# Mutating a minibinder against a Zixibacteria GGDEF domain

The binder covered an exposed strand edge, the helix beside it and nearby loops on a GGDEF domain-containing protein from unclassified candidate division Zixibacteria.

Target sequence: MDNLVNGRKKCGSFAGLINYELKRAERYRIFLSLVVLNVGPILELGGNGLLSKEPEKEKFLGDLRETLKGTIRDVDLLSGHTGFKIGLLLPETPRQGAEAAARRISELVYGFCSDYFKKPADYLVPVEISSFPDASGARSIASYIEDFETIN

Starting minibinder: MKKKKIEELDITITKIEGGYKPKVDARAREEDEDSGIVRPMRYYKHSKAKTPEEAFNEIKDVLVKYFGVSIDEDELNVDGDVLTVKRKFPDD

This is the structural model for those sequences.
Amino acid sequence: MDNLVNGRKKCGSFAGLINYELKRAERYRIFLSLVVLNVGPILELGGNGLLSKEPEKEKFLGDLRETLKGTIRDVDLLSGHTGFKIGLLLPETPRQGAEAAARRISELVYGFCSDYFKKPADYLVPVEISSFPDASGARSIASYIEDFETIN
Amino acid sequence: MKKKKIEELDITITKIEGGYKPKVDARAREEDEDSGIVRPMRYYKHSKAKTPEEAFNEIKDVLVKYFGVSIDEDELNVDGDVLTVKRKFPDD
Repeated sequence: MDNLVNGRKKCGSFAGLINYELKRAERYRIFLSLVVLNVGPILELGGNGLLSKEPEKEKFLGDLRETLKGTIRDVDLLSGHTGFKIGLLLPETPRQGAEAAARRISELVYGFCSDYFKKPADYLVPVEISSFPDASGARSIASYIEDFETIN
Repeated sequence: MKKKKIEELDITITKIEGGYKPKVDARAREEDEDSGIVRPMRYYKHSKAKTPEEAFNEIKDVLVKYFGVSIDEDELNVDGDVLTVKRKFPDD
């Protein structure tokens, strides 16, 4: 969590955190990766209508985020959720490490959802992975800043 | 709806204690029809099934649903406790 002034926002959004960590990575020549999970298919297909109301969706996503938060390093940054996307910013992590993290996180998501819905998973979890330094053909980390402008 | 073009498919079914563990790791491109932007995407599935037939059917169903792609039981290569399919899809 973060960023309070008198209990309200003075600190940056997740987009601000991306920009800060990216500037730092560029300046000090260190690795940085971003993993973006799209949980929309889970809510659409895996929930099979079980999460039909917005408060139920918000509780599910909040509980999922808390589960994910418990499994990442202290230095890792986990976004809120917007458009059913969850961002995970991984300092000092090259692409291969981000791919390993994405696999571990996706397995954790499936376990969480299996317990939550009490039925077999009939969905795929879409994941975008972007790293600094950039791999050719990949969407850059900077290009995700606007995707997260409105969430913490 | 976004257009998906699958590029590579890596499927495993691993025998574990008490069942089987189907996994999908698919690499694809997603094109936004409005903007024309193309994004490289990864798609994952992890689950547990009681029989290899159930594990295969779970994988088959999600591949048809998400990519319109079918796989055949004949394509499974056996290596000990692991059944695998690896397929690359050519560019047009």

The binder's third strand paired with target Val125 and Val127, while its first helix rested against target Leu124. All structures and outcomes here came from computational prediction, with no assay behind them. Each mutant was made from, and compared with, the current lead, initially the starting design.

## Methionine 41 to phenylalanine and lysine 65 to isoleucine

Binder Met41 lay against target Pro126 and Glu128, and binder Lys65 grazed target Leu45 and Asp122. Predicted affinity decreased sharply. No reliable pose emerged to show which mutation was responsible.

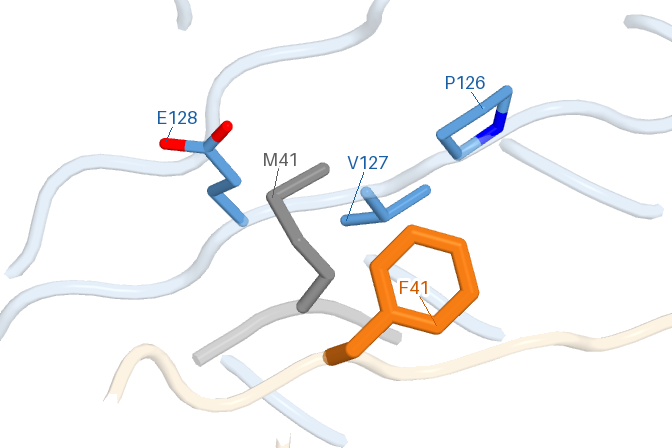
Methionine 41 to phenylalanine, with the old side chain gray, the new one orange, and target Pro126, Val127 and Glu128 blue. In every panel, a dashed line is a polar contact in that particular model; a bond that most other predictions lack is treated as absent in the text.

## Methionine 41 to leucine and histidine 46 to glutamate

Met41 changed again, alongside binder His46, which hydrogen-bonded to target Ser106 and touched Glu107 and Tyr110. The pair was computed to be highly unfavorable, leaving the binder's placement uncertain. Repulsion from target Glu107 may have contributed.

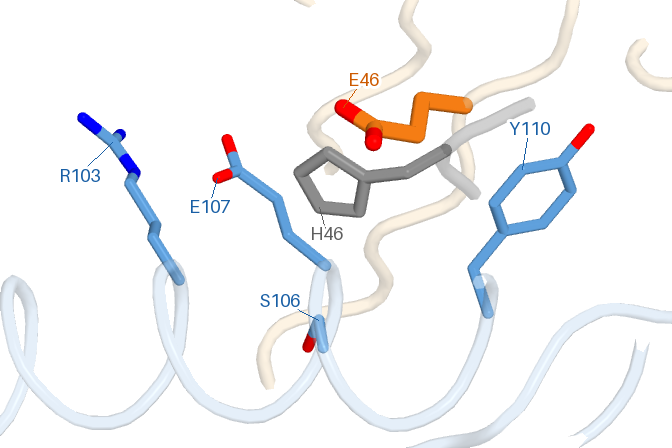
Histidine 46 to glutamate beside target Ser106, Glu107 and Tyr110.

## Tyrosine 44 to glutamate and lysine 65 to leucine

Unlike the peripheral Lys65, binder Tyr44 nestled among target Ala102, Arg103, Ser106 and Val127. These mutations were predicted to impair binding severely. No dependable complex formed, perhaps because a charge replaced a well-packed ring.

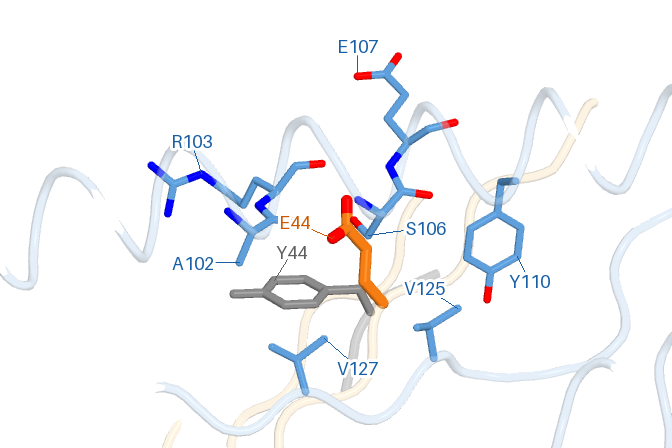
Tyrosine 44 to glutamate, overlaid on the earlier pose, near target Ala102, Arg103, Ser106 and Val127.

## Tyrosine 44 to alanine and histidine 46 to isoleucine

Both binder rings leaned on the target helix around Ser106. The modelled interface deteriorated greatly, with no convincing pose. Lost ring packing and the missing histidine hydrogen bond were both plausible causes.

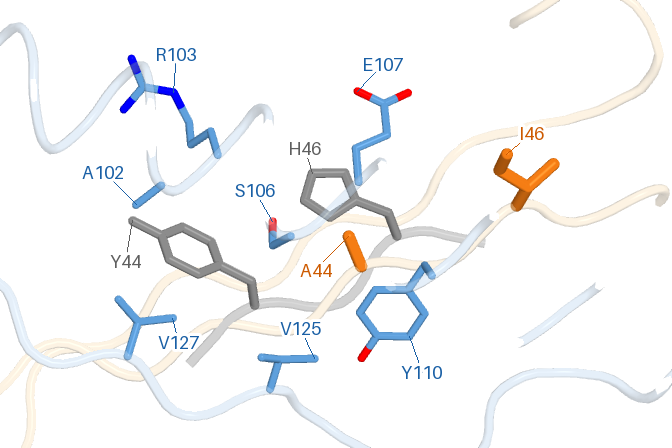
Tyrosine 44 to alanine and histidine 46 to isoleucine, overlaid on the earlier pose, near target Ser106, Tyr110 and Val127.

## Arginine 39 to methionine and tyrosine 43 to leucine

Binder Arg39 sat near the like-charged target Arg139, and binder Tyr43 covered target Leu124 and Pro126. This mutant was predicted to be strongly deleterious and could not be placed reliably. Losing the ring may have outweighed any relief of repulsion.

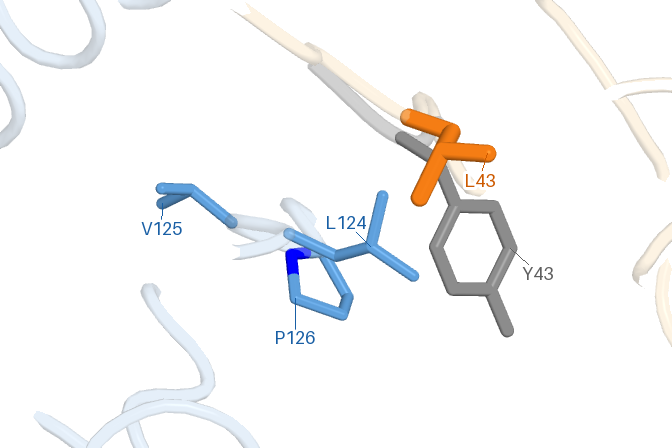
Tyrosine 43 to leucine beside target Leu124, Val125 and Pro126.

## Arginine 39 to glutamine and histidine 46 to tryptophan

Binder Arg39 faced target Arg139, while binder His46 met the target helix. Predicted affinity decreased. The pose was too uncertain for contacts to explain why.

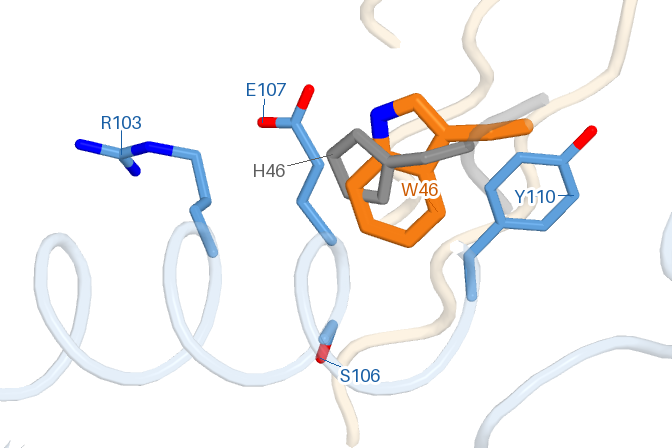
Histidine 46 to tryptophan beside target Ser106, Glu107 and Tyr110.

## Arginine 39 to aspartate

This mutation reversed the binder's charge next to target Arg139. It was computed to be unfavorable. The aspartate formed a salt bridge with Arg139 but also approached target Glu128, apparently trading one repulsion for another. Binder His46 also lost its hydrogen bond.

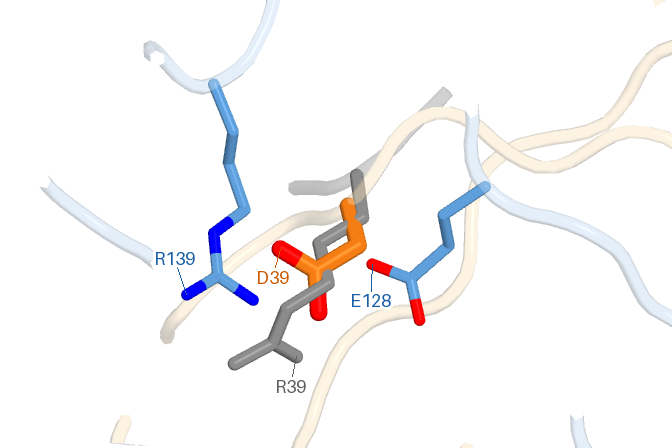
Arginine 39 to aspartate with target Glu128 and Arg139.

## Tyrosine 66 to tryptophan

From the binder's helix, Tyr66 touched target Tyr123 and Leu124 and hydrogen-bonded to the latter's backbone. The mutation was predicted to impair binding greatly, and no trustworthy pose remained. Tryptophan lacks the hydroxyl and may have been too bulky.

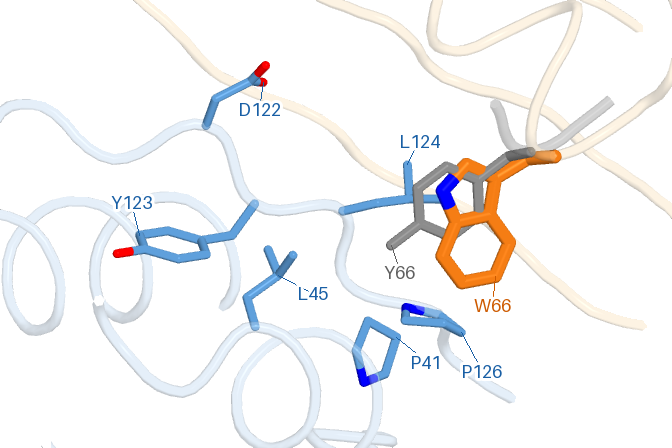
Tyrosine 66 to tryptophan near target Asp122, Tyr123 and Leu124.

## Lysine 65 to arginine

Binder Lys65 only brushed target Leu45 and Asp122. The exchange was predicted to be neutral. Arginine scarcely reached Asp122, suggesting little to gain here, and the starting design remained the current lead.

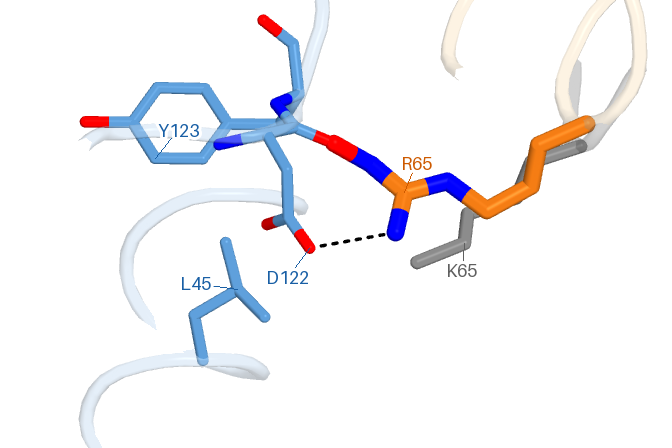
Lysine 65 to arginine near target Leu45, Asp122 and Tyr123.

## Proline 40 to aspartate

Binder Pro40, in the pairing strand, rested on target Ala138. The modelled interface improved greatly, and this mutant became the current lead. Asp40 made a salt bridge with target Arg95 and a backbone hydrogen bond with target Ile129. Proline has no amide hydrogen to donate, so replacing it probably extended the strand pairing while adding a complementary charge. Binder Arg29 and Ile37 also gained contacts with target Ser136 and Arg139, respectively.

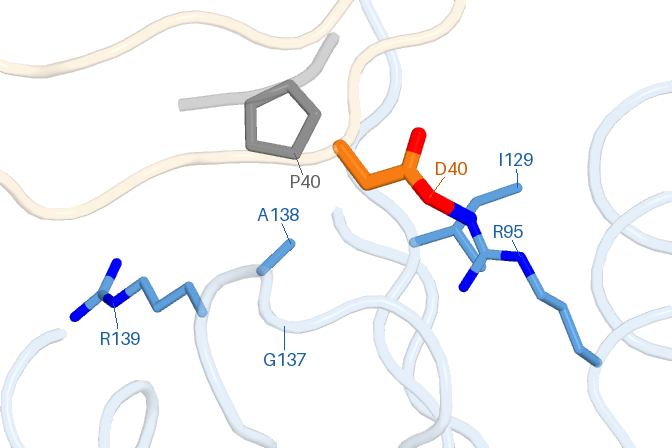
Proline 40 to aspartate with target Arg95, Ile129 and Ala138.

## Arginine 42 to phenylalanine

Binder Arg42 formed a salt bridge with target Glu99, touched target Ile129 and lay near target Arg95. Predicted affinity was essentially unchanged, and the mutation was not kept. Phenylalanine retained the backbone hydrogen bond to target Val127 and packed against Val127 and Ile129. Nonpolar contact and reduced repulsion may have offset the lost salt bridge.

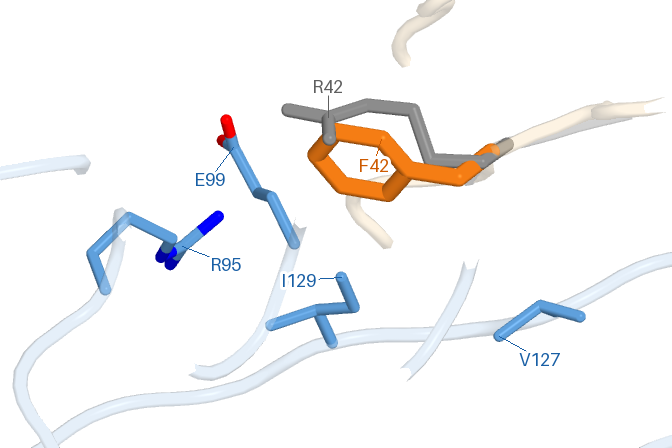
Arginine 42 to phenylalanine among target Arg95, Glu99, Val127 and Ile129.

## Arginine 27 to glutamate and valine 38 to alanine

Binder Arg27 lay near target Arg103, and binder Val38 contacted target Ala138. Together the mutations were predicted to be deleterious. Glu27 found no steady partner, while Ala38 kept a backbone hydrogen bond to target Arg139 but lost the valine's packing, a possible source of the cost.

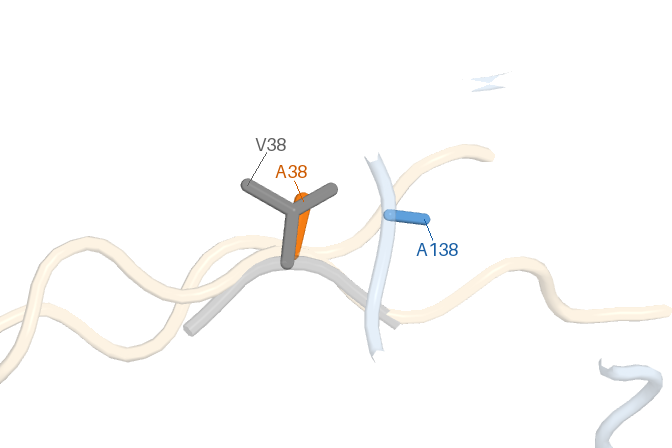
Valine 38 to alanine beside target Ala138.

## Tyrosine 43 to tryptophan

Binder Tyr43 lay across target Leu124 and Pro126. With tryptophan, the modelled interface deteriorated sharply. The larger ring touched the same residues, and although binder His46 lost its packing against target Ser106, the contacts did not readily explain so large a decline.

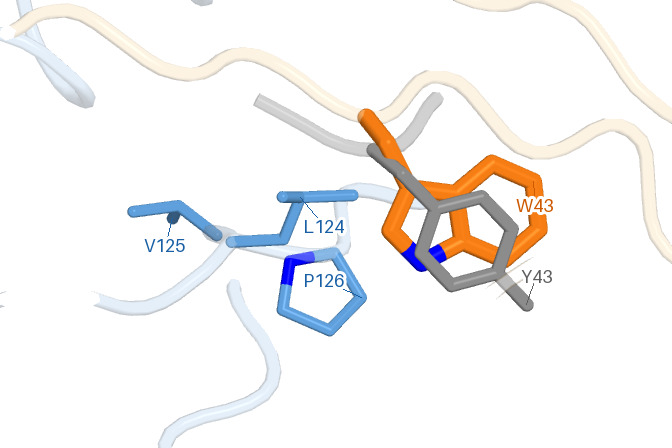
Tyrosine 43 to tryptophan beside target Leu124, Val125 and Pro126.

## Arginine 42 to lysine and tyrosine 43 to asparagine

These binder neighbours supplied the salt bridge to target Glu99 and the cover over target Leu124 and Pro126. Replacing both was computed to be very unfavorable, with no credible pose. Since position 42 had tolerated phenylalanine, suspicion fell on the loss of Tyr43, though it was not isolated.

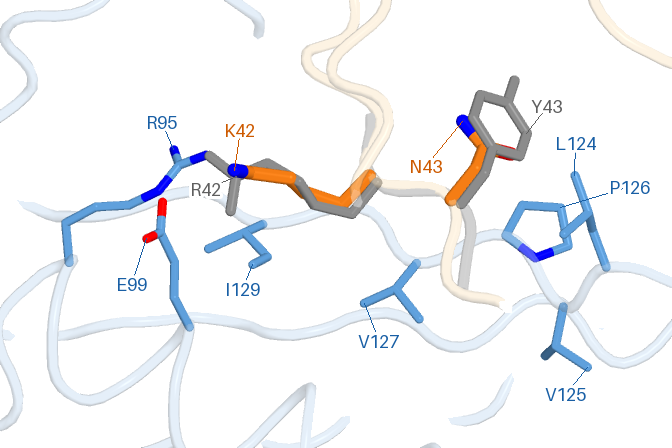
Arginine 42 to lysine and tyrosine 43 to asparagine near target Glu99, Leu124 and Pro126.

## Isoleucine 37 to glutamate and histidine 46 to arginine

Binder Ile37 touched target Arg139, and binder His46 hydrogen-bonded to target Ser106. Predicted affinity increased, and both mutations entered the current lead. Glu37 formed a salt bridge with Arg139. Arg46 gave up Ser106 but paired with target Glu107 while still lying against target Tyr110. Matching charges at both ends of the strand probably helped, although their shares could not be separated.

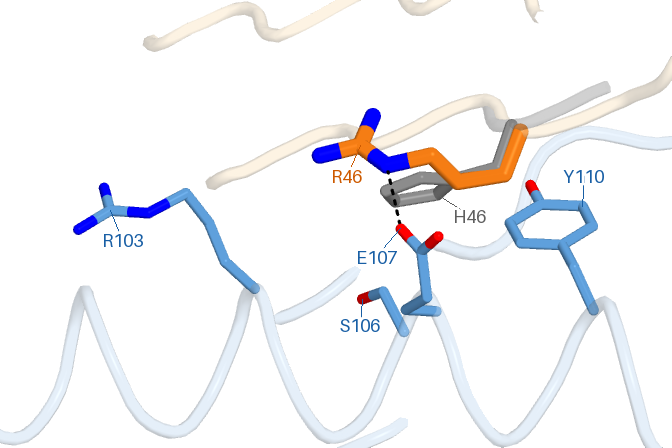
Histidine 46 to arginine beside target Ser106, Glu107 and Tyr110.

## Isoleucine 6 to alanine and arginine 39 to tyrosine

Binder Ile6 had no lasting target contact, whereas binder Arg39 now lay against target Glu128 and Arg139. The pair was predicted to be beneficial and was carried forward. Tyr39 kept both contacts, and binder Lys4 newly reached target Leu124. A neutral ring may have suited the mixed charges, or the alanine may have let its loop shift.

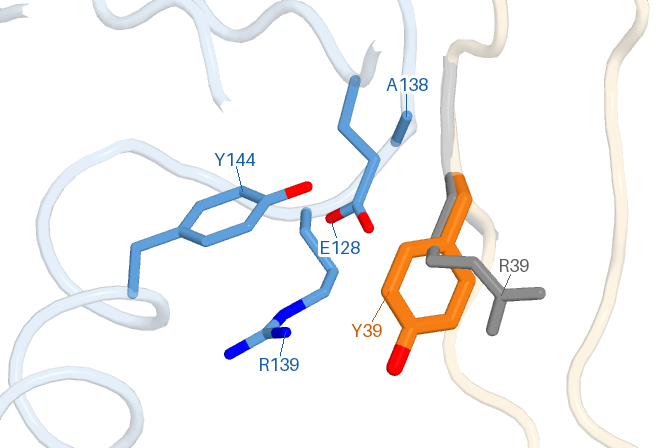
Arginine 39 to tyrosine among target Glu128, Ala138, Arg139 and Tyr144.

## Lysine 4 to leucine and aspartate 40 to asparagine

Binder Lys4 touched target Leu124, and binder Asp40 engaged target Arg95 and Ile129. Predicted affinity decreased steeply, and the pose became uncertain. Asparagine can make the same backbone bond, so the lost charge was a likely cause, but Leu4 could not be excluded.

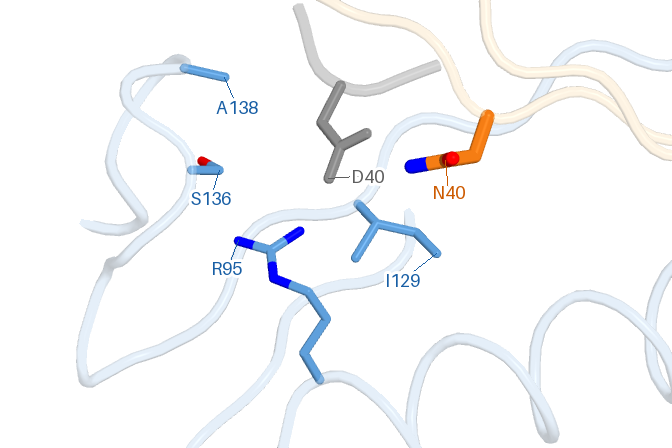
Aspartate 40 to asparagine, overlaid on the earlier pose, near target Arg95 and Ile129.

## Glutamate 37 to arginine

Binder Glu37 was paired with target Arg139. Reversing its charge was predicted to impair binding severely. Arg37 found a salt bridge with target Glu146 but stayed close to Arg139, where repulsion probably outweighed that gain.

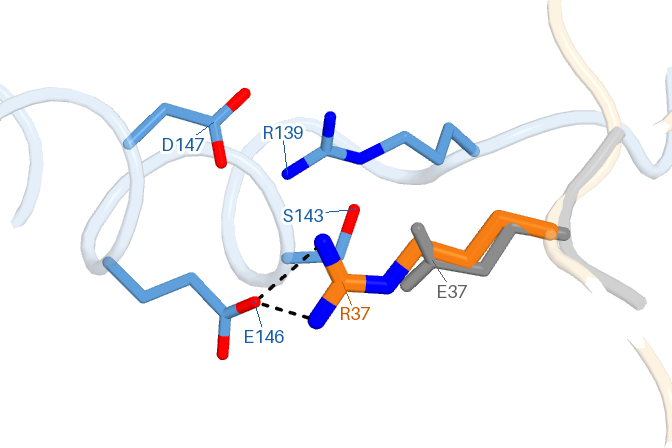
Glutamate 37 to arginine near target Arg139 and Glu146.

## The final design and what the target wants

The best design carried isoleucine 6 to alanine, isoleucine 37 to glutamate, arginine 39 to tyrosine, proline 40 to aspartate and histidine 46 to arginine. Its interface was confidently modelled and computed to be far more favorable than the starting one.

Final sequence: MKKKKAEELDITITKIEGGYKPKVDARAREEDEDSGEVYDMRYYKRSKAKTPEEAFNEIKDVLVKYFGVSIDEDELNVDGDVLTVKRKFPDD

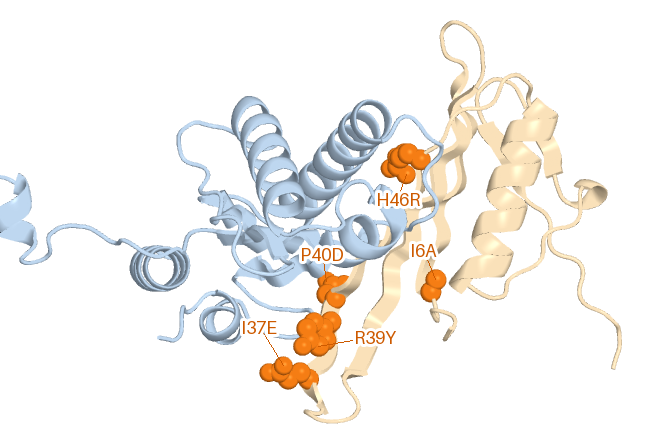
The final complex, with the target pale blue, the binder pale orange and the mutated side chains as orange spheres.

The predictions favored a binder strand, residues 37 to 46, whose backbone bonded to target Val125, Val127, Ile129 and Arg139. Along it they favored complementary charges: aspartate at 40 facing target Arg95, the only gain traced to a single mutation, glutamate at 37 facing target Arg139, and arginine at 46 facing target Glu107. Packing came from binder Tyr43, Tyr66 and Phe67 around target Leu124, Tyr44 against the target helix, and Val38 and Tyr39 beside target Ala138 and Arg139. Binder position 42 accepted arginine or phenylalanine, and 65 lysine or arginine.

The predictions argued against proline at binder position 40, arginine at 37, aspartate at 39 and tryptophan at 43 or 66. Removing the ring at 43 or 44, replacing Met41 or neutralizing Asp40 also looked risky, though each was tested only alongside another mutation.